Side-chain replacements in a nanobody against a RidA family protein

The target is a RidA family protein from an unclassified Epibacterium: MKIVRHPKGSEFEKEIGYARLVTADRWIFVSGTTGYNYATMEIEPEVEKQAGQCLENIGSALASVGASLQDVVRINYYLKHAEDFPACWPILSKTFGAHPPAATMIEASLAVPDMLIEIEVTALQPDS

The starting binder is this nanobody, numbered sequentially along its chain: EVQLVESGGGLVQAGGSLRLSCVASGITGDLFFMAWYRQPPGNERDWVATIFFDIIAYADSVKGRFTVSRDNAKNTLYLQMNSLEPEDTATYYCWDGVRQIWGQGTLVTVSS

Predicted starting complex, target first:
């Protein structure tokens, strides 16, 4: 099994032993992803817009290794407030309805006060 | 008590360089969400740069000229400012995004 860690070389990654993305043959593991726009460092106040931005950020990470959101087979949703989850259902259904992953949702405190949702995925690249 | 103290501001000629420091005291963790903002005279505070975990992001107006970095052993955030322009004249503020606290600011004046 060949394991590749997506190397950014940041001091953060070195200090805590962290990688944004890891591949192991066809398996793709994406680290927990926030609803921040990483170009502007802005975050929307609405949870469903944060969920949309999470999925955009995950899609970009997957694209860097030739995969997409339709390759996601496992997804974890971490909500600051469990009652916010239904507001996310339209974007989740639009994104995953044709290729639904196995899913977990939990309520948890998040690292930053403005975050309402964090999303973590595992994908499996299609065999050529 | 967590406090942020900026230093390194001053008067510099256009085209020059300055390095700003932000020392965080009272922190017992990694500085994983930190940013620089600036407030030009008579204007609103503008975003300059952020370190957010492994993400480093810059405002378009400073890309290629400014570099943000950190030294967690010293609890210090840095902003290296090169190729300074008169439009970079502002009070520069350090911000901790986790604790949502601001420093007192350090003045940078770029003369033509």
């Amino acid at each position: 099994m060949k394991i590749v860690r997506h190397p950014k070389g940041s001091e953060f990654e070195k200090e805590i032993g962290y990688a944004r993305l890891v591949t192991a043959d066809r398996w793709i593991f994406v680290s927990g992803t926030t609803g921040y726009n990483y170009a502007t460092m802005e975050i929307e106040p609405e949870v469903e817009k944060q969920a949309g931005q999470c999925l955009e950020n995950i899609g970009s990470a997957l694209a860097s290794v030739g995969a997409s959101l339709q390759d996601v087979v496992r997804i974890n949703y971490y909500l600051k407030h469990a009652e916010d989850f239904p507001a996310c259902w339209p974007i989740l259904s639009k994104t995953f309805g044709a290729h639904p992953p196995a899913a977990t949702m939990i309520e948890a405190s998040l690292a930053v006060p403005d975050m309402l949702i964090e999303i973590e995925v595992t994908a499996l690249q299609p065999d050529s | 008590e967590v406090q942020l103290v900026e230093s390194g501001g001053g008067l510099v000629q256009a085209g020059g360089s300055l390095r700003l420091s932000c020392v965080a005291s009272g922190i017992t963790g990694d500085l994983f969400f930190m940013a620089w903002y600036r407030q030009p005279p008579g204007n609103e505070r503008d975003w300059v740069a952020t370190i957010f975990f492994d993400i480093i992001a810059y405002a378009d107006s400073v890309k290629g000229r400014f570099t943000v970095s950190r030294d967690n052993a010293k609890n210090t955030l840095y902003l290296q400012m090169n190729s300074l322009e008169p439009e970079d004249t502002a009070t520069y503020y350090c911000w901790d995004g986790v604790r949502q606290i601001w420093g007192q600011g350090t003045l940078v004046t770029v003369s033509s």

All structures and outcomes are computed rather than measured, with each effect drawn from a comparison of predicted interfaces.

Problem. The baseline, meaning the best design so far, is at first the starting nanobody. Is its I55Y mutant predicted to bind the target less well?

Solution. Yes, far less well. Ile55, in the binder's CDR2 loop, rests against target Tyr38. With tyrosine there, the nanobody cannot be placed reliably, so no new contacts are available to explain the loss. The larger ring may be hard to accommodate in this version of the loop. Ile55 stays.

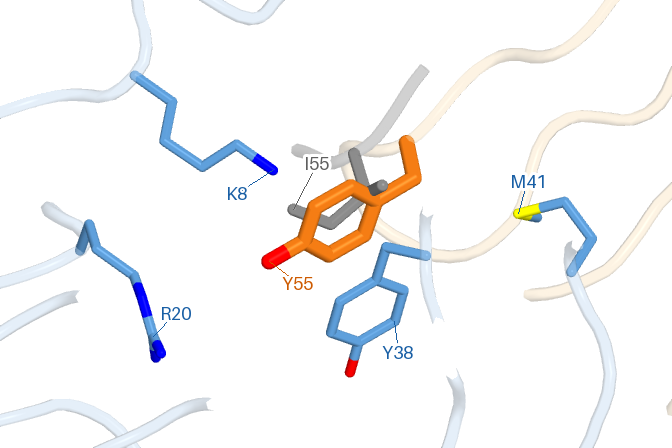
I55Y, with the old side chain in gray, the new one in orange, and target Lys8, Arg20, Tyr38 and Met41 in blue. In every panel, a dashed line is a polar contact in that particular model; only those that persist from model to model count as bonds in the text.

Problem. Does D54E, also in CDR2, help or harm predicted binding?

Solution. It helps. Binder Asp54 forms a salt bridge with target Lys8 and touches Tyr18, but lies against the like charge of Glu13. Glutamate, one carbon longer, still touches these target residues while escaping the close repulsion. It makes its salt bridge with target Arg20 and adds hydrogen bonding to Tyr18, including through the backbone. The extra reach seems to outweigh the packing lost between binder Asn72 and target Glu15, and between binder Gln100 and target Pro113. D54E joins the baseline.

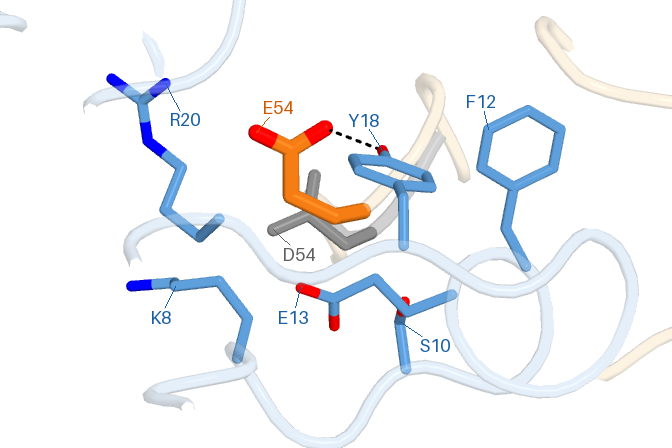
D54E beside target Lys8, Glu13, Tyr18 and Arg20.

Problem. What does F52A do to the expected affinity for the target?

Solution. It lowers it sharply. Phe52 in CDR2 lies against target Thr34, Tyr36, Tyr38 and Met41, a largely hydrophobic patch. The alanine mutant has no dependable binding mode, probably because a methyl group is too small to cover that surface. The baseline is unchanged.

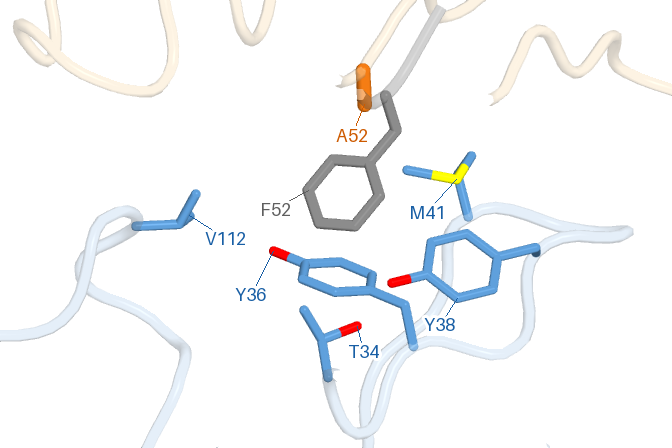
F52A with target Thr34, Tyr36, Tyr38 and Met41.

Problem. Does the F53P mutant enhance modelled binding?

Solution. No, it greatly reduces it. Phe53 in CDR2 meets the ring of target Phe12. Proline touches target Phe12 and Ile16, but the nanobody shifts. Despite some new contacts, binder Phe33 leaves target Tyr36 and Val112, and binder Trp47 leaves target Thr40. Losing the aromatic ring and constraining the backbone may both contribute. Phe53 is kept.

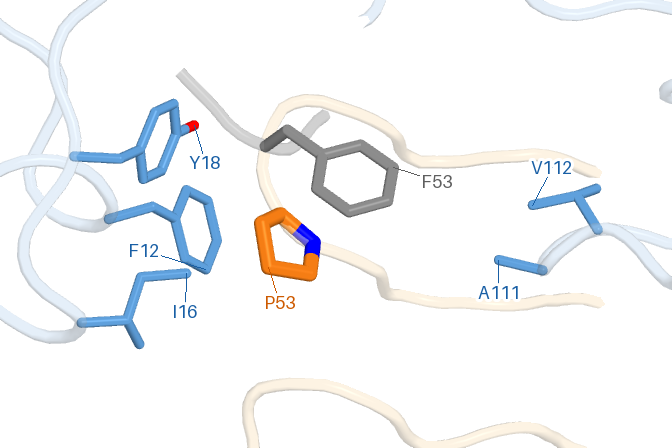
F53P near target Phe12, Ile16, Ala111 and Val112.

Problem. Is F53M predicted to bring about stronger binding than the baseline?

Solution. No, predicted binding weakens. Methionine preserves the contact with target Phe12, and binder Gln100 regains target Pro113, while binder Glu54 loses its packing against target Lys8. A flexible hydrophobic chain is plausibly a poorer partner for target Phe12 than a flat aromatic ring. The replacement is dropped.

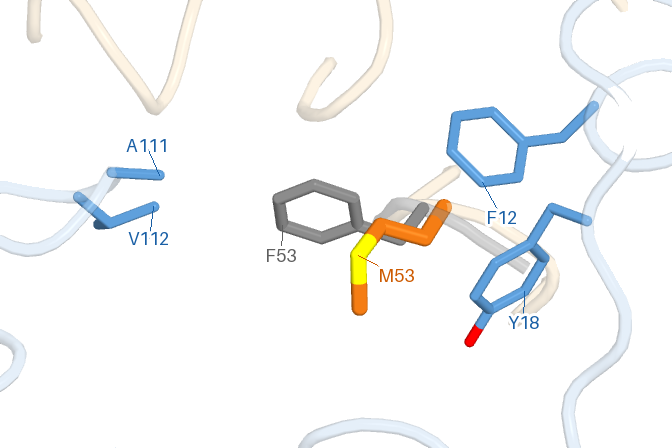
F53M with target Phe12, Tyr18, Ala111 and Val112.

Problem. Is the I55T mutant expected to bind less well than the baseline?

Solution. Yes, by a wide margin. Threonine is branched like isoleucine but smaller and more polar, and no convincing complex emerges with it. It may give up the packing against target Tyr38 while being too short to find a polar partner in return. Ile55 remains.

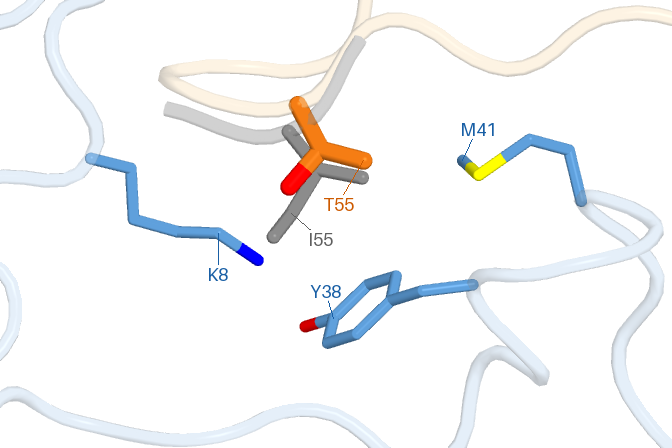
I55T beside target Lys8, Tyr38 and Met41.

Problem. Does F52L help or harm the nanobody's computed binding?

Solution. It helps. Leucine keeps hold of target Tyr36 and Met41 but gives up the ring's contacts with Thr34 and Tyr38. Binder Phe53 now reaches target Thr34, and binder Asn72 again lies against target Glu15. Leucine appears large enough to cover the patch, unlike alanine, while leaving its neighbor room to settle. The baseline becomes D54E+F52L.

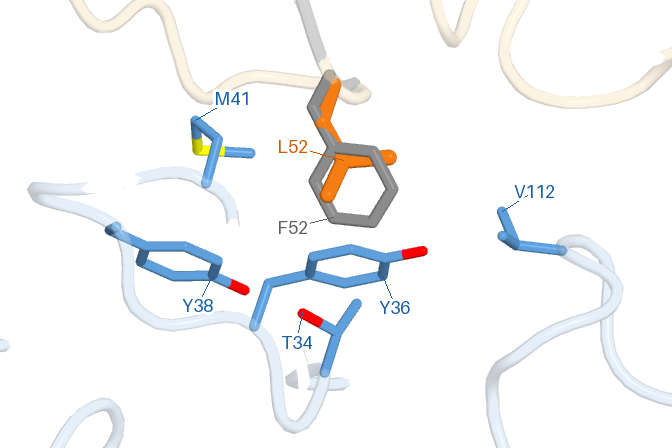
F52L among target Thr34, Tyr36, Tyr38 and Met41.

Problem. On this baseline, what does I55Y do to predicted affinity?

Solution. It leaves it about the same. Tyrosine retains isoleucine's contact with target Tyr38, reaches Lys8 and Arg20, and hydrogen bonds to Arg20. Binder Leu52 gains target Tyr38, but binder Glu54 loses its backbone hydrogen bond with target Tyr18. The added contacts yield no net benefit, so Ile55 stays. This replacement is very damaging in the starting nanobody, which shows how much an effect can depend on neighboring residues.

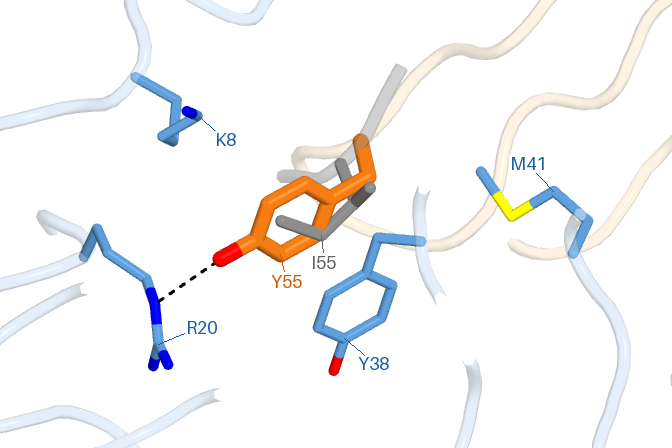
I55Y with target Lys8, Arg20, Tyr38 and Met41.

Problem. Does the Y58F mutant enhance predicted binding?

Solution. No, it is essentially unaltered. Tyr58 in CDR2 only grazes target Ala39, and phenylalanine makes no consistent contact, so the hydroxyl seems to matter little. A backbone hydrogen bond appears between binder Arg70 and target Glu11 without changing the outcome. The baseline keeps Tyr58.

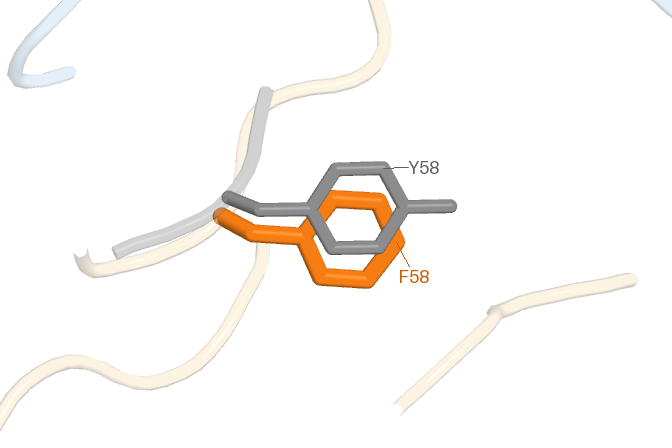
Y58F, with no target residue near enough to be drawn.

Problem. Does L52I bring about stronger modelled binding than the baseline?

Solution. No, modelled binding weakens severely. Binder Leu52 sits against target Tyr36 and Met41, whereas its isomer leaves the nanobody without a trustworthy placement. Since size and hydrophobicity are nearly identical, shape is the likely cause: isoleucine branches next to the backbone, while leucine and phenylalanine both carry their bulk farther out. Leu52 is retained.

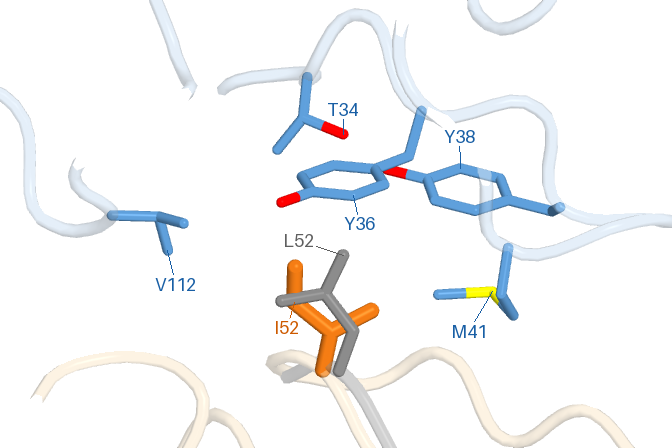
L52I near target Thr34, Tyr36, Tyr38 and Met41.

Problem. Is the F53K mutant predicted to bind the target less well?

Solution. Yes, much less well. Binder Phe53 contacts target Phe12 and Thr34, and with lysine the bound arrangement becomes uncertain. The replacement removes the ring and would put a charge in mostly nonpolar surroundings, where shedding its water is probably costly. It is not carried forward.

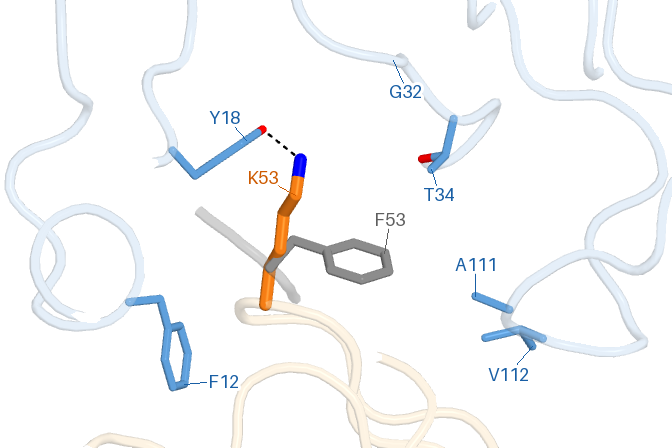
F53K with target Phe12, Tyr18, Thr34 and Val112.

Problem. Does F53L help or harm expected binding?

Solution. It harms it badly. Leucine still touches target Phe12 but misses Thr34. Next door, binder Glu54 loses its packing with target Lys8 and Glu13 and its backbone hydrogen bond with Tyr18. As with methionine, hydrophobicity alone seems insufficient, and the ring may also help hold Glu54 in position. Phe53 stays.

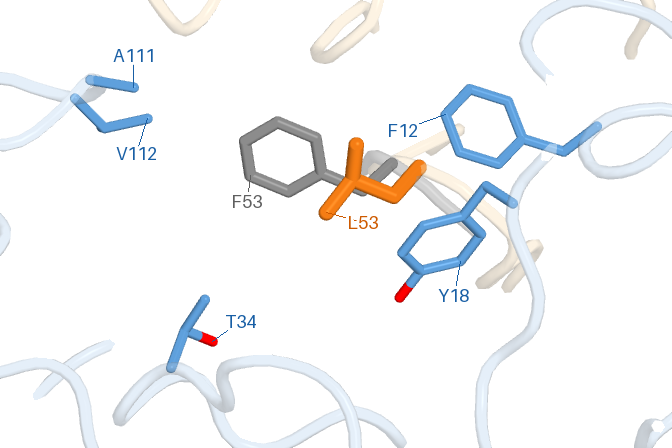
F53L beside target Phe12, Tyr18, Thr34 and Val112.

Problem. What does A57L do to computed affinity?

Solution. It lowers it steeply. The methyl group of Ala57, in CDR2, rests on target Met41, and the leucine mutant finds no well-defined fit. Binder Trp47, Thr50 and Leu52 also gather around that methionine, so there may be no room for a larger side chain. The baseline keeps Ala57.

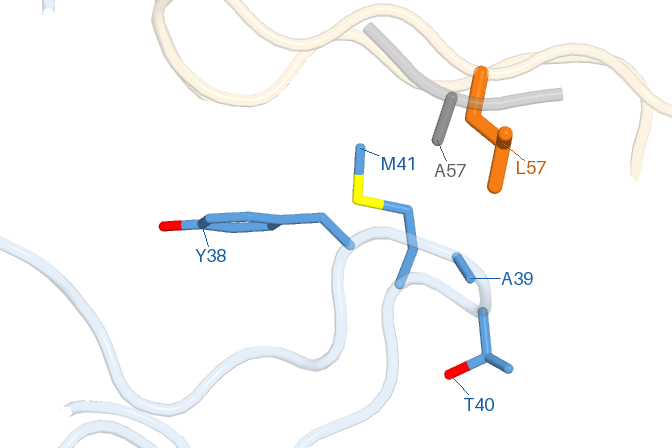
A57L with target Tyr38, Ala39, Thr40 and Met41.

Problem. Does the I55E mutant enhance predicted binding?

Solution. Yes, it does. Glutamate maintains isoleucine's packing against target Tyr38 and adds a salt bridge with target Lys8. Binder Phe53 gains target Val112, binder Ala57 gains target Ala39, and binder Arg70 makes a backbone hydrogen bond with target Glu11, although the one between binder Glu54 and target Tyr18 is lost. Unlike threonine, glutamate seems to offer both a carbon stem for the tyrosine ring and a charge that reaches the lysine. I55E joins the baseline.

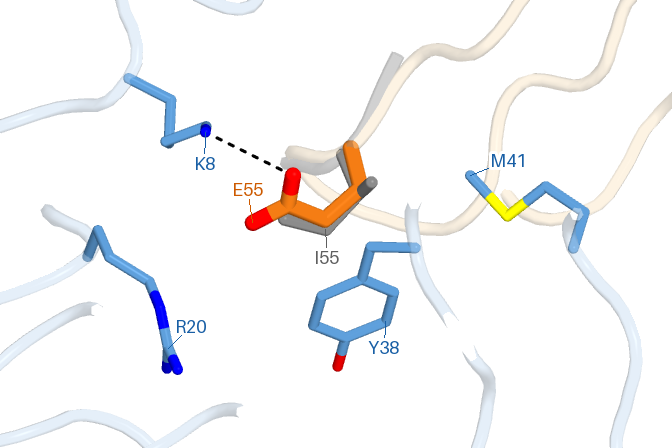
I55E near target Lys8, Arg20, Tyr38 and Met41.

Problem. With Glu55 in the binder, does the reversion L52F bring about stronger predicted binding?

Solution. No, predicted binding weakens. Phenylalanine touches more of the target, adding Thr34, Tyr38 and Val112 to Tyr36 and Met41. However, binder Phe53 loses target Thr34 and Val112, and binder Ala57 loses target Ala39. The adjacent rings apparently compete for the same surface. Leu52 stays.

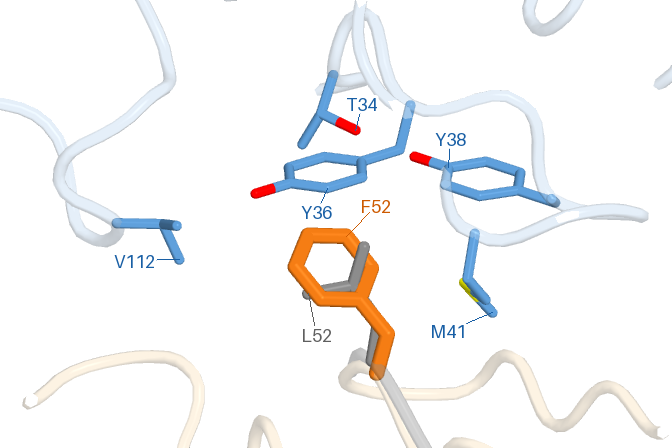
L52F among target Thr34, Tyr36, Tyr38, Met41 and Val112.

Problem. Is the Q100K mutant expected to bind less well than the baseline?

Solution. No, about as well. Gln100 in CDR3 hydrogen bonds to target Asp114, and lysine turns this into a salt bridge, while binder Ala57 loses touch with target Ala39. The added attraction may be offset by the cost of pulling charged groups away from water. The baseline keeps Gln100.

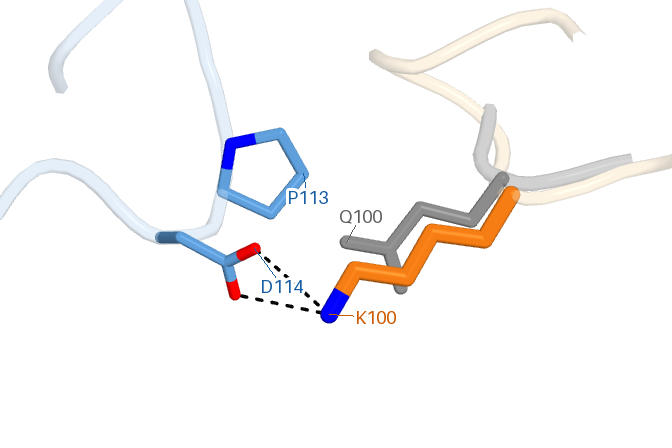
Q100K beside target Pro113 and Asp114.

The best design overall is F52L+D54E+I55E: EVQLVESGGGLVQAGGSLRLSCVASGITGDLFFMAWYRQPPGNERDWVATILFEEIAYADSVKGRFTVSRDNAKNTLYLQMNSLEPEDTATYYCWDGVRQIWGQGTLVTVSS

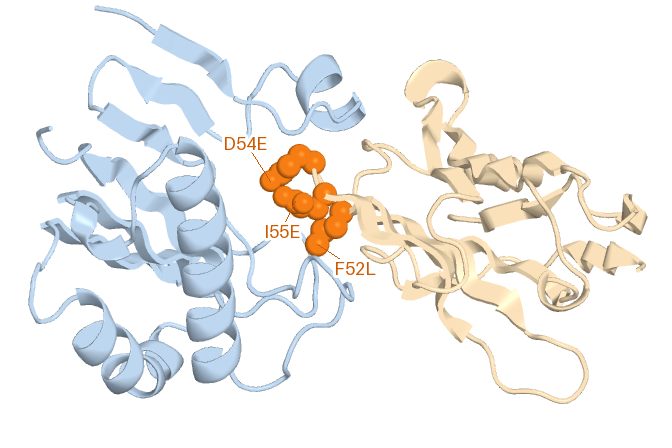
The whole final complex, with the target in pale blue, the binder in pale orange, and the side chains that differ from the start as orange spheres.

This design is predicted to bind far better than the starting nanobody, though its modelled interface is only moderately certain. The predictions favor a CDR2 that combines closely fitted hydrophobic residues with long acidic ones. Binder position 52 does best with leucine against target Tyr36 and Met41, and position 53 with phenylalanine against target Phe12, Thr34 and Val112. Glutamate is preferred at binder position 54, facing target Arg20 and Tyr18, and at 55, facing target Lys8 and Tyr38. A small alanine suits binder position 57 beside target Met41.

Other contacts surround this core but are untested by replacement. Binder Phe32 and Phe33 in CDR1 cover target Phe12, Tyr36, Ala111 and Val112, binder Trp47 and Thr50 meet target Met41, and framework Arg70 and Asn72 engage target Glu15. The replacements tried at binder positions 58 and 100 make little difference.

In the binder, the predictions argue against alanine or isoleucine at 52, loss of the aromatic ring at 53, threonine at 55 and added bulk at 57, while tyrosine at 55 is neutral at best. They favor side chains that fit alongside their neighbors over those that simply touch more of the target.